# Side-chain swaps in a nanobody against an oyster NTR domain-containing protein

Target, an NTR domain-containing protein from Ostreidae: MRTLVIFCAVLASVSTYSEACSCFPQHPQVQFCNADFVIKAKILKRRETGPSQSDDVIYTVKIIQNYKRDRYYRGRRVQKIFTASNGALCGSFFEIGREYIITGSIRENRWRTNLCSWNLPTTSLTQYQKNALKSGLYKNSCSCNVDVCFGGQCPEPSRDKCVVNQGADLSCFFRENSCERNRNSCAWRSPACF

Starting nanobody, numbered sequentially along the chain: DVQLVESGGGLVQPGGSLRLSCAASGRTDSTVAMGWFRQAPGKEREFIGAIILFLERTYYALSEKGRFTISRDNSKNTLYLQMNSLRPEDTAVYYCAASYLKFARGPKDYEYWGQGTLVTVSS

Here is the predicted structure of the unmutated complex.
């Protein structure tokens, strides 16, 4: 019996981790609605939990605003957020002292985020996105989904979703628009991106 | 089809800086992400960083903390890589890549590639 098991383990550790992480773009509304937490927070410190690539990194943040769990996490609470320690597992990087929008999931009382989450410096938000967070445009629109389609066959819009083709002005739809329910159907809030 | 042409490579002293350019032409309006990779002799292509164009959201390899910056000028067709504090181990061919579908760290997820530009950091 050959020692192929040893070679396979070594090969997996060398090449596959550098290519593991990929992110399909999702509309900020979808990322808001799917996240367990959406916060504005200042990064206080970073700590590695161990020497292994499988060990997490912990960011300690000061929550400035909590957009989804306001009654429990509002204000200046200090929170730990976990992420992978390496890029192959989609680990996030945050600059100490900087303010971010951070989104993620809560599993077994741990807050986690990753590279594909809607994590960006607050200075990178458009005025529309700032207003959408402040006024609840995303929060109040979670009964509507947003699909981005690639290629020539887009799904039909339906009562529960807005659709945008890759050839459309995606910057406008993602940065200056949201999909909201008018009575029984979901529609883009602004006609300006058409 | 997107065509990508890198420029700005050359010889630089350790500790120096260099700015690479990637001019994109053709069907650039459908491109989702553009990225920079490098390949040292005898090694595989290594992810440096990328931008999701319509989000203006950049991602970097953790190993490049603060030394490299990806930017675009007001033209939508040129991507830059600013490299500072260069070291001999940064010597490589630097490639620009584009994807119609997604951001990715792996080279196999990028459909279009430039021919590369050589950066040499002499010790």
């Amino acid at each position: 019996m050959r020692t192929l098991v040893i070679f396979c383990a070594v090969l997996a550790s060398v090449s596959t981790y550098s290519e593991a992480c990929s992110c399909f773009p999702q509309h900020p509304q979808v990322q808001f609605c799917n996240a367990d937490f959406v916060i504005k927070a200042k990064i206080l410190k970073r700590r590695e939990t161990g020497p292994s690539q499988s060990d997490d990194v912990i960011y300690t943040v000061k929550i400035i605003q909590n957009y989804k769990r306001d009654r429990y996490y509002r204000g200046r609470r200090v929170q730990k957020i976990f992420t992978a320690s390496n890029g192959a597992l989609c680990g996030s990087f945050f600059e100490i002292g900087r303010e971010y929008i951070i989104t993620g999931s809560i599993r077994e009382n741990r807050w986690r985020t990753n590279l594909c989450s809607w994590n960006l410096p607050t200075t990178s938000l458009t005025q529309y996105q700032k207003n959408a967070l402040k006024s609840g445009l995303y929060k109040n629109s979670c009964s509507c989904n947003v699909d981005v389609c690639f290629g020539g066959q887009c799904p039909e819009p339906s009562r529960d979703k807005c659709v945008v083709n890759q050839g459309a002005d995606l910057s406008c739809f993602f940065r200056e628009n949201s999909c909201e329910r008018n009575r029984n159907s979901c529609a883009w809030r602004s006609p300006a991106c058409f | 089809d997107v065509q990508l042409v890198e420029s700005g490579g050359g010889l630089v002293q350790p500790g120096g800086s260099l700015r690479l350019s990637c001019a994109a032409s053709g069907r650039t309006d459908s491109t989702v992400a553009m990225g920079w990779f490098r390949q040292a002799p005898g090694k595989e292509r290594e992810f440096i960083g990328a931008i999701i164009l319509f989000l203006e959201r950049t991602y970097y390899a953790l190993s490049e903390k603060g030394r490299f910056t990806i930017s675009r000028d007001n033209s939508k067709n040129t991507l830059y890589l600013q490299m500072n504090s260069l070291r001999p181990e940064d010597t490589a061919v630097y490639y620009c890549a584009a994807s119609y579908l997604k951001f990715a760290r792996g080279p196999k997820d990028y459909e279009y590639w430039g021919q590369g530009t050589l950066v040499t950091v002499s010790s």

All structures and outcomes are computed rather than measured, with binding changes reflecting how a prediction model rates each mutant's interface.

## E56R

Problem: What happens when binder E56, in CDR2, switches from negative to positive?

Solution: The mutant ranks about the same, so the starting design stays. E56 has no steady partner, while R56 sits near the like-charged target R175 at no apparent cost.

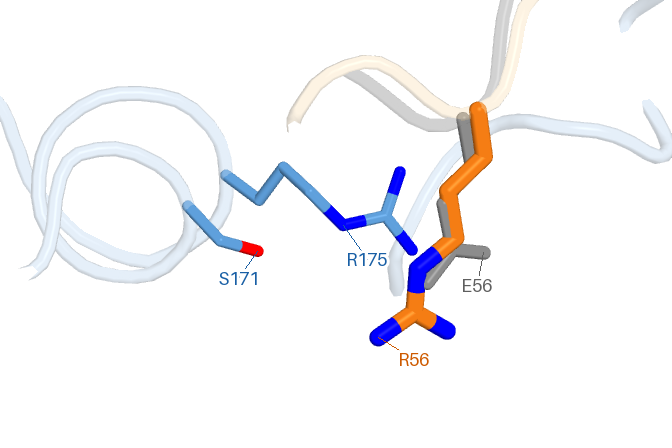
E56R near target S171 and R175, with the old side chain gray, the new one orange and target residues blue. The close-ups each come from a single predicted structure, whose polar contacts are dashed; the text goes by what most predictions agree on, which may be fewer bonds.

## R105T

Problem: How does a small threonine compare with the long, charged R105 in the binder's CDR3?

Solution: It ranks higher and becomes the best design so far. Both residues touch target C21 and pair with its backbone. Threonine gives up arginine's contacts with target G87 but adds another hydrogen bond to the C21 backbone, which may outweigh that loss.

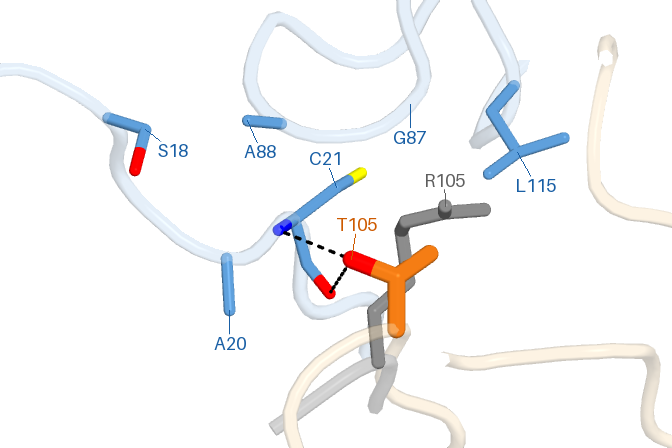
R105T beside target C21, G87, A88 and L115.

## E56R with T105

Problem: With T105 in place, what does reversing the charge at binder position 56 do?

Solution: The ranking holds level, and E56 stays. Here the swap replaces a salt bridge to target R175 with a like-charge contact. Binder L55 gains a backbone hydrogen bond to R175, perhaps compensating.

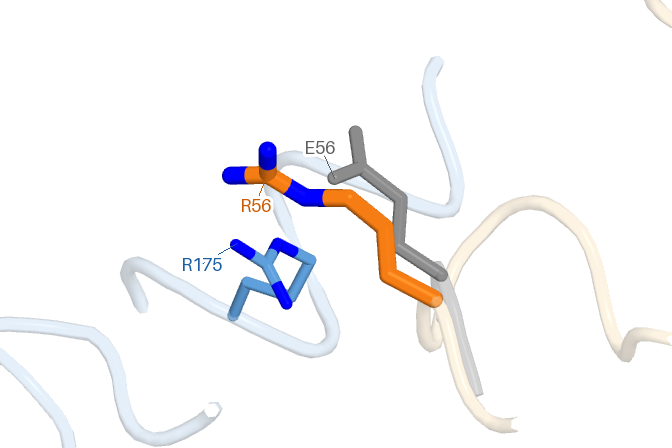
E56R next to target R175.

## T105W

Problem: What follows when binder T105 becomes a bulky tryptophan?

Solution: The swap brings a predicted gain, making this the best design so far. W105 keeps the backbone pairing with target C21 and, despite losing threonine's extra hydrogen bond, spreads across target C21, G87, A88 and L115. Its broad ring probably suits these small and nonpolar loop residues. Elsewhere, binder L55 gains a backbone hydrogen bond to target R175, and binder R57 reaches target L120.

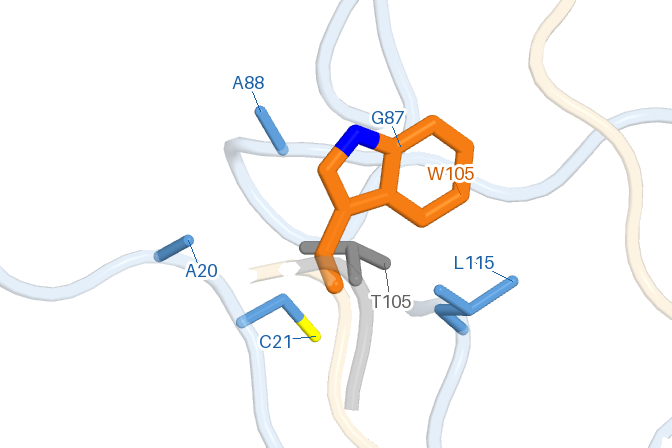
T105W among target C21, G87, A88 and L115.

## F103T

Problem: How does the binder fare with threonine replacing the aromatic F103 in CDR3?

Solution: It ranks far lower, so F103 stays. Phenylalanine lies against target C23 and L115 while its backbone pairs with C23. The mutant cannot be placed reliably, suggesting that the ring helps anchor this loop.

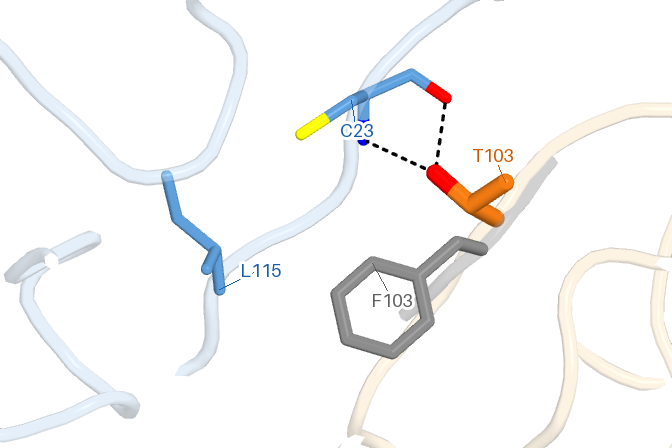
F103T with target C23 and L115.

## E56R with W105

Problem: What does the CDR2 charge reversal do in the binder carrying W105?

Solution: This time it ranks lower and is set aside. E56 has no steady contact, but R56 approaches target R175, and binder L55 loses its backbone hydrogen bond to that residue. Repulsion alone cannot explain the result, since the earlier designs tolerate the same charge pairing.

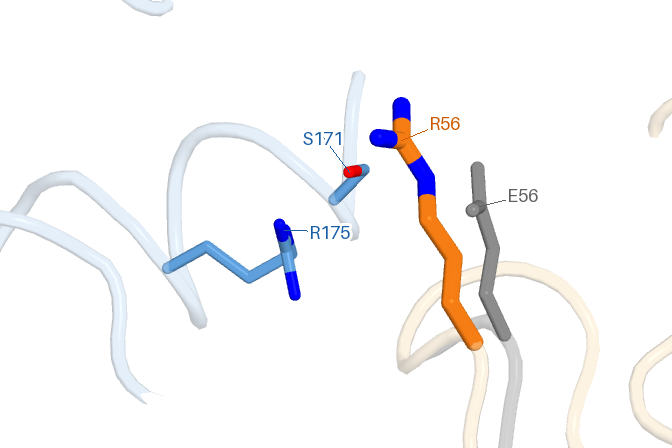
E56R alongside target S171 and R175.

## L55Q

Problem: What is the effect of polar glutamine in place of the binder's CDR2 leucine, L55?

Solution: The result is a predicted loss, and L55 stays. Leucine touches F174 and makes a backbone hydrogen bond to R175, both on a target helix. Glutamine meets target W118 instead, and binder F54 loses target L170 and S171. A new salt bridge from binder E56 to R175 apparently cannot replace those helix contacts.

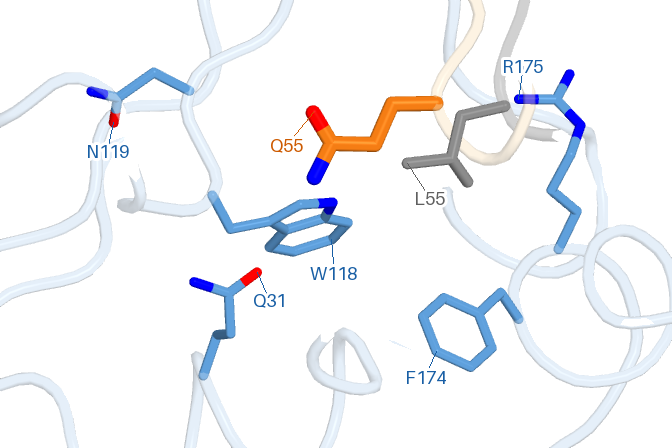
L55Q near target W118, F174 and R175.

## R57Y

Problem: Where does the mutant rank when binder R57, in CDR2, becomes tyrosine?

Solution: Far lower, so R57 remains. Arginine hydrogen-bonds to the backbone of target N119 and rests on L120. Tyrosine bonds to the backbone of target F93 and touches N119, L120 and P121. Meanwhile, binder F54 and L55 lose contacts with the target helix, so accommodating the ring may disturb its neighbors.

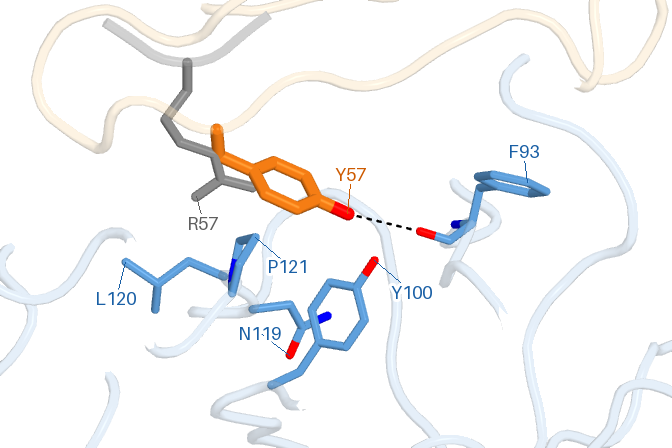
R57Y among target F93, N119, L120 and P121.

## A104I

Problem: What comes of enlarging the binder's CDR3 alanine, A104, to isoleucine?

Solution: A large predicted loss follows, and alanine is kept. A104 touches target S22, between two binder residues that pair with the target backbone. The mutant has no dependable placement, possibly because a branched side chain crowds this close approach.

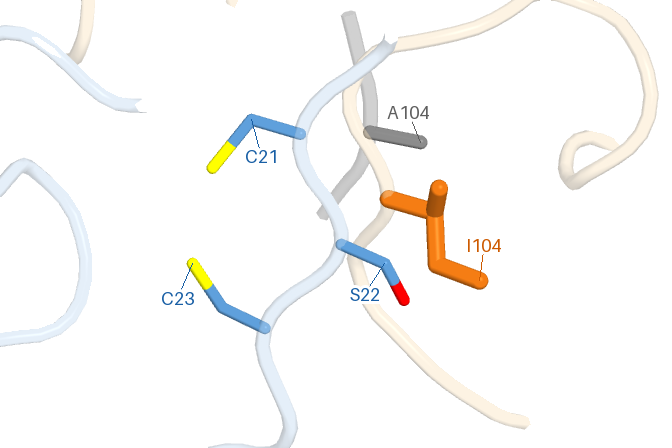
A104I beside target C21, S22 and C23.

## V32E

Problem: How does glutamate do in place of V32 in the binder's CDR1?

Solution: It ranks far lower, leaving V32 in place. Valine rests against target P25, whereas the mutant finds no convincing position. A charge is probably costly beside that nonpolar ring.

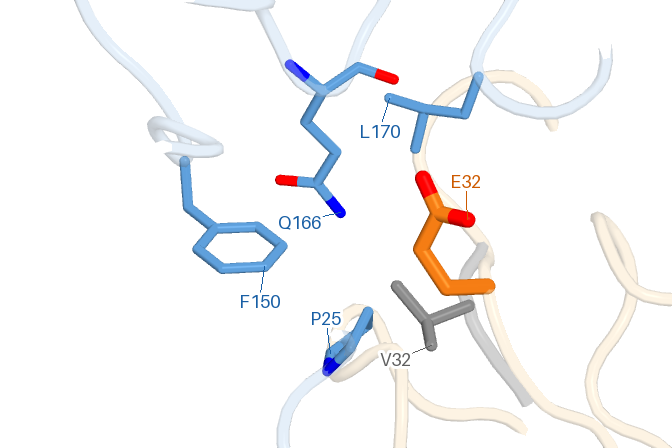
V32E laid onto the earlier design's pose, near target P25, F150, Q166 and L170.

## W105F

Problem: What changes when binder W105 becomes phenylalanine, a smaller aromatic?

Solution: The mutant ranks far lower, and tryptophan stays. F105 retains the backbone pairing with target C21 and touches G87 and L115, but no longer lies against C21 or A88. Binder F54 and L55 also lose backbone hydrogen bonds to the helix. A single ring seems too small for this patch.

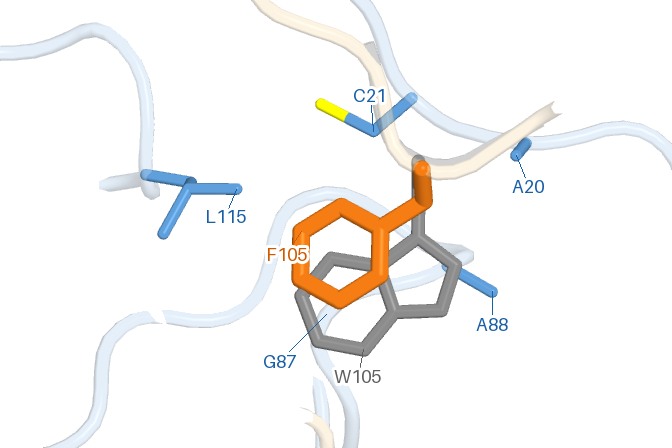
W105F with target C21, G87, A88 and L115.

## F54Y

Problem: What does adding a hydroxyl to binder F54, in CDR2, do?

Solution: It gives a predicted loss and is not carried forward. F54 nestles among target P25, L170, S171 and F174, with a backbone hydrogen bond to S171. Tyrosine keeps only P25 and F174, the binder shifts, and its L55 loses hold of the helix. The hydroxyl may fit poorly in this largely nonpolar site.

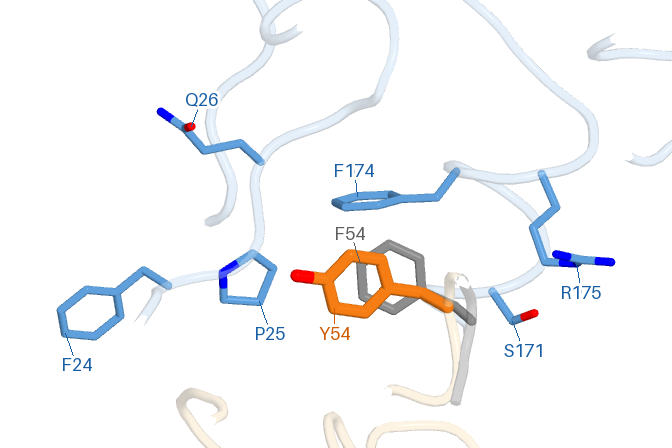
F54Y near target P25, S171 and F174, with the old binder laid onto the new pose.

## F54N

Problem: How does small, polar asparagine compare with binder F54?

Solution: The predicted loss is large, so F54 stays. No trustworthy arrangement of the complex emerges. An amide presumably cannot replace the ring's nonpolar contact with target P25, L170 and F174.

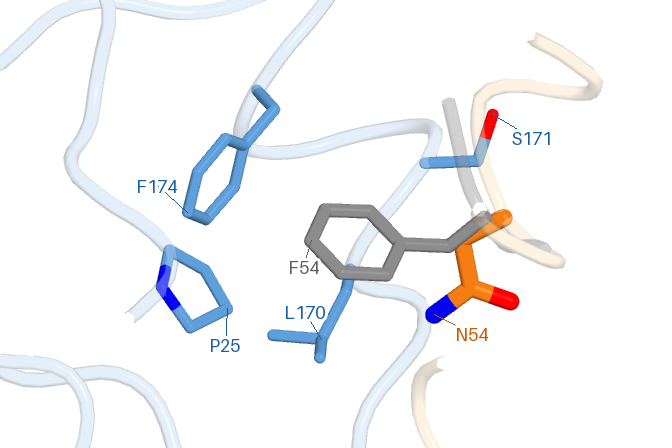
F54N laid onto the earlier design's pose, with target P25, L170, S171 and F174.

## K102P

Problem: What happens when proline replaces K102 in the binder's CDR3?

Solution: The mutant ranks far lower and is dropped. Lysine lies along target S22 and F24, while the proline mutant's position is uncertain. Proline removes that long side chain and restricts the backbone, which may upset the pairing of binder F103 with target C23.

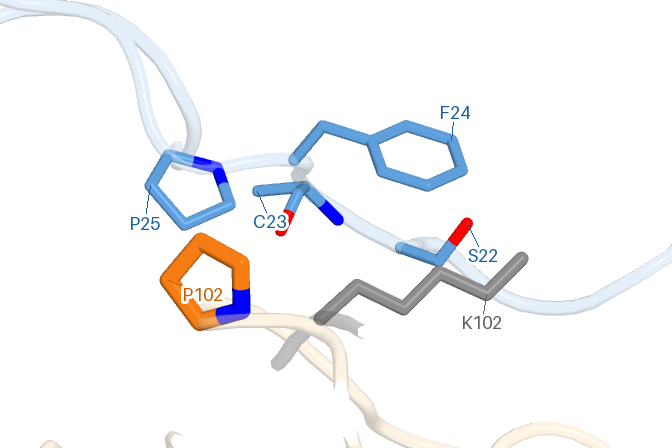
K102P laid onto the earlier design's pose, beside target S22, C23, F24 and P25.

## D109W

Problem: How does the binder respond when its acidic CDR3 residue D109 becomes tryptophan?

Solution: It suffers a large predicted loss, and D109 remains. Aspartate sits near the like-charged target E19, yet replacing it leaves no reliably modelled complex. The contacts do not explain this, though tryptophan's bulk might distort CDR3.

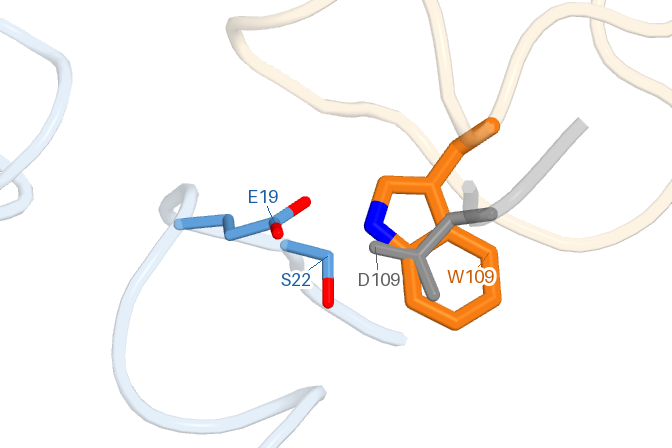
D109W near target E19 and S22.

## F54V

Problem: What if binder F54 stays nonpolar but shrinks to valine?

Solution: This mutant ranks far lower, so phenylalanine is retained. Valine reaches target L170 and F174 but loses P25 and S171, and binder L55 loses its hydrogen bond to target R175. The site appears to need reach as well as nonpolar character.

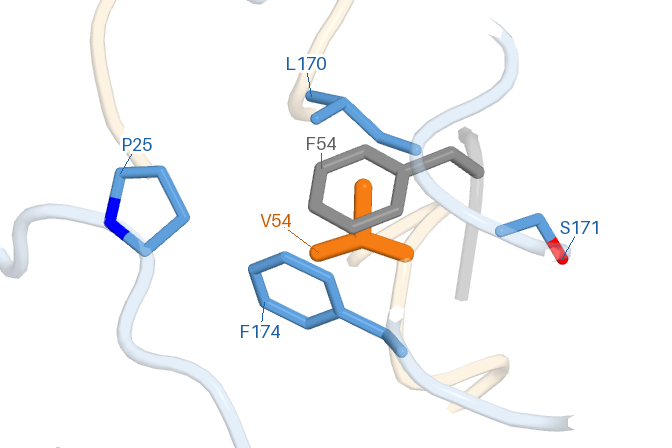
F54V among target P25, L170, S171 and F174.

## W105L

Problem: How does aliphatic leucine fare in place of binder W105?

Solution: It ranks far lower, and W105 stays. Leucine preserves the backbone pairing with target C21 and touches C21, G87 and L115, missing only A88. That small difference hardly explains so large a drop, although phenylalanine also misses A88, hinting that tryptophan's breadth matters.

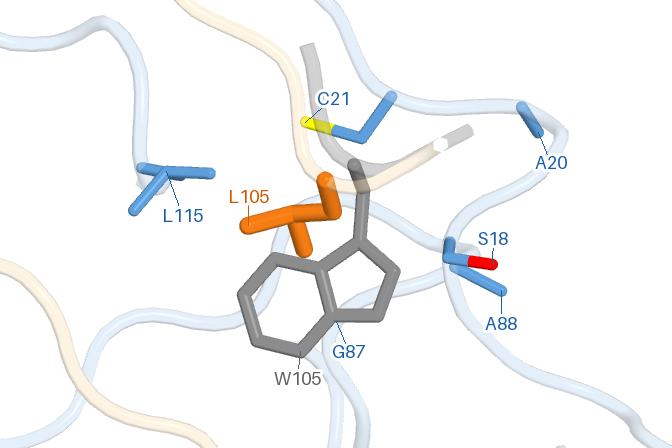
W105L beside target C21, G87, A88 and L115.

## What the target wants from a binder

The best design overall differs from the start only by R105W. It ranks far higher than the start, and its interface is predicted with moderate confidence.

Its sequence: DVQLVESGGGLVQPGGSLRLSCAASGRTDSTVAMGWFRQAPGKEREFIGAIILFLERTYYALSEKGRFTISRDNSKNTLYLQMNSLRPEDTAVYYCAASYLKFAWGPKDYEYWGQGTLVTVSS

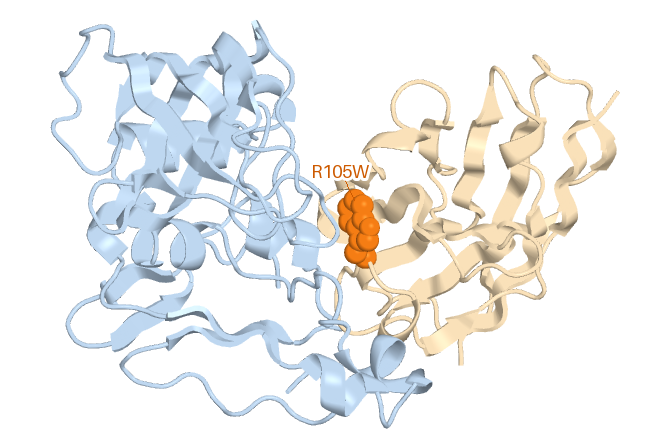
The whole final complex, with the target pale blue, the binder pale orange and the R105W side chain as orange spheres.

In CDR3, the predictions favor backbone pairing with target C21 and C23, supported by a broad tryptophan at binder position 105 and phenylalanine at 103. Alongside these, they prefer small A104 to isoleucine, K102 to proline and D109 to tryptophan.

In CDR2, they favor F54 spanning target P25 and the helix, nonpolar L55 against target F174, and R57 reaching the backbone of target N119. In CDR1, nonpolar V32 suits target P25.

The predictions argue against shrinking the binder's aromatics at 54, 103 and 105, adding polarity at 32, 54 or 55, or combining R56 with W105. A swap that adds contacts can still rank lower when neighboring residues lose theirs.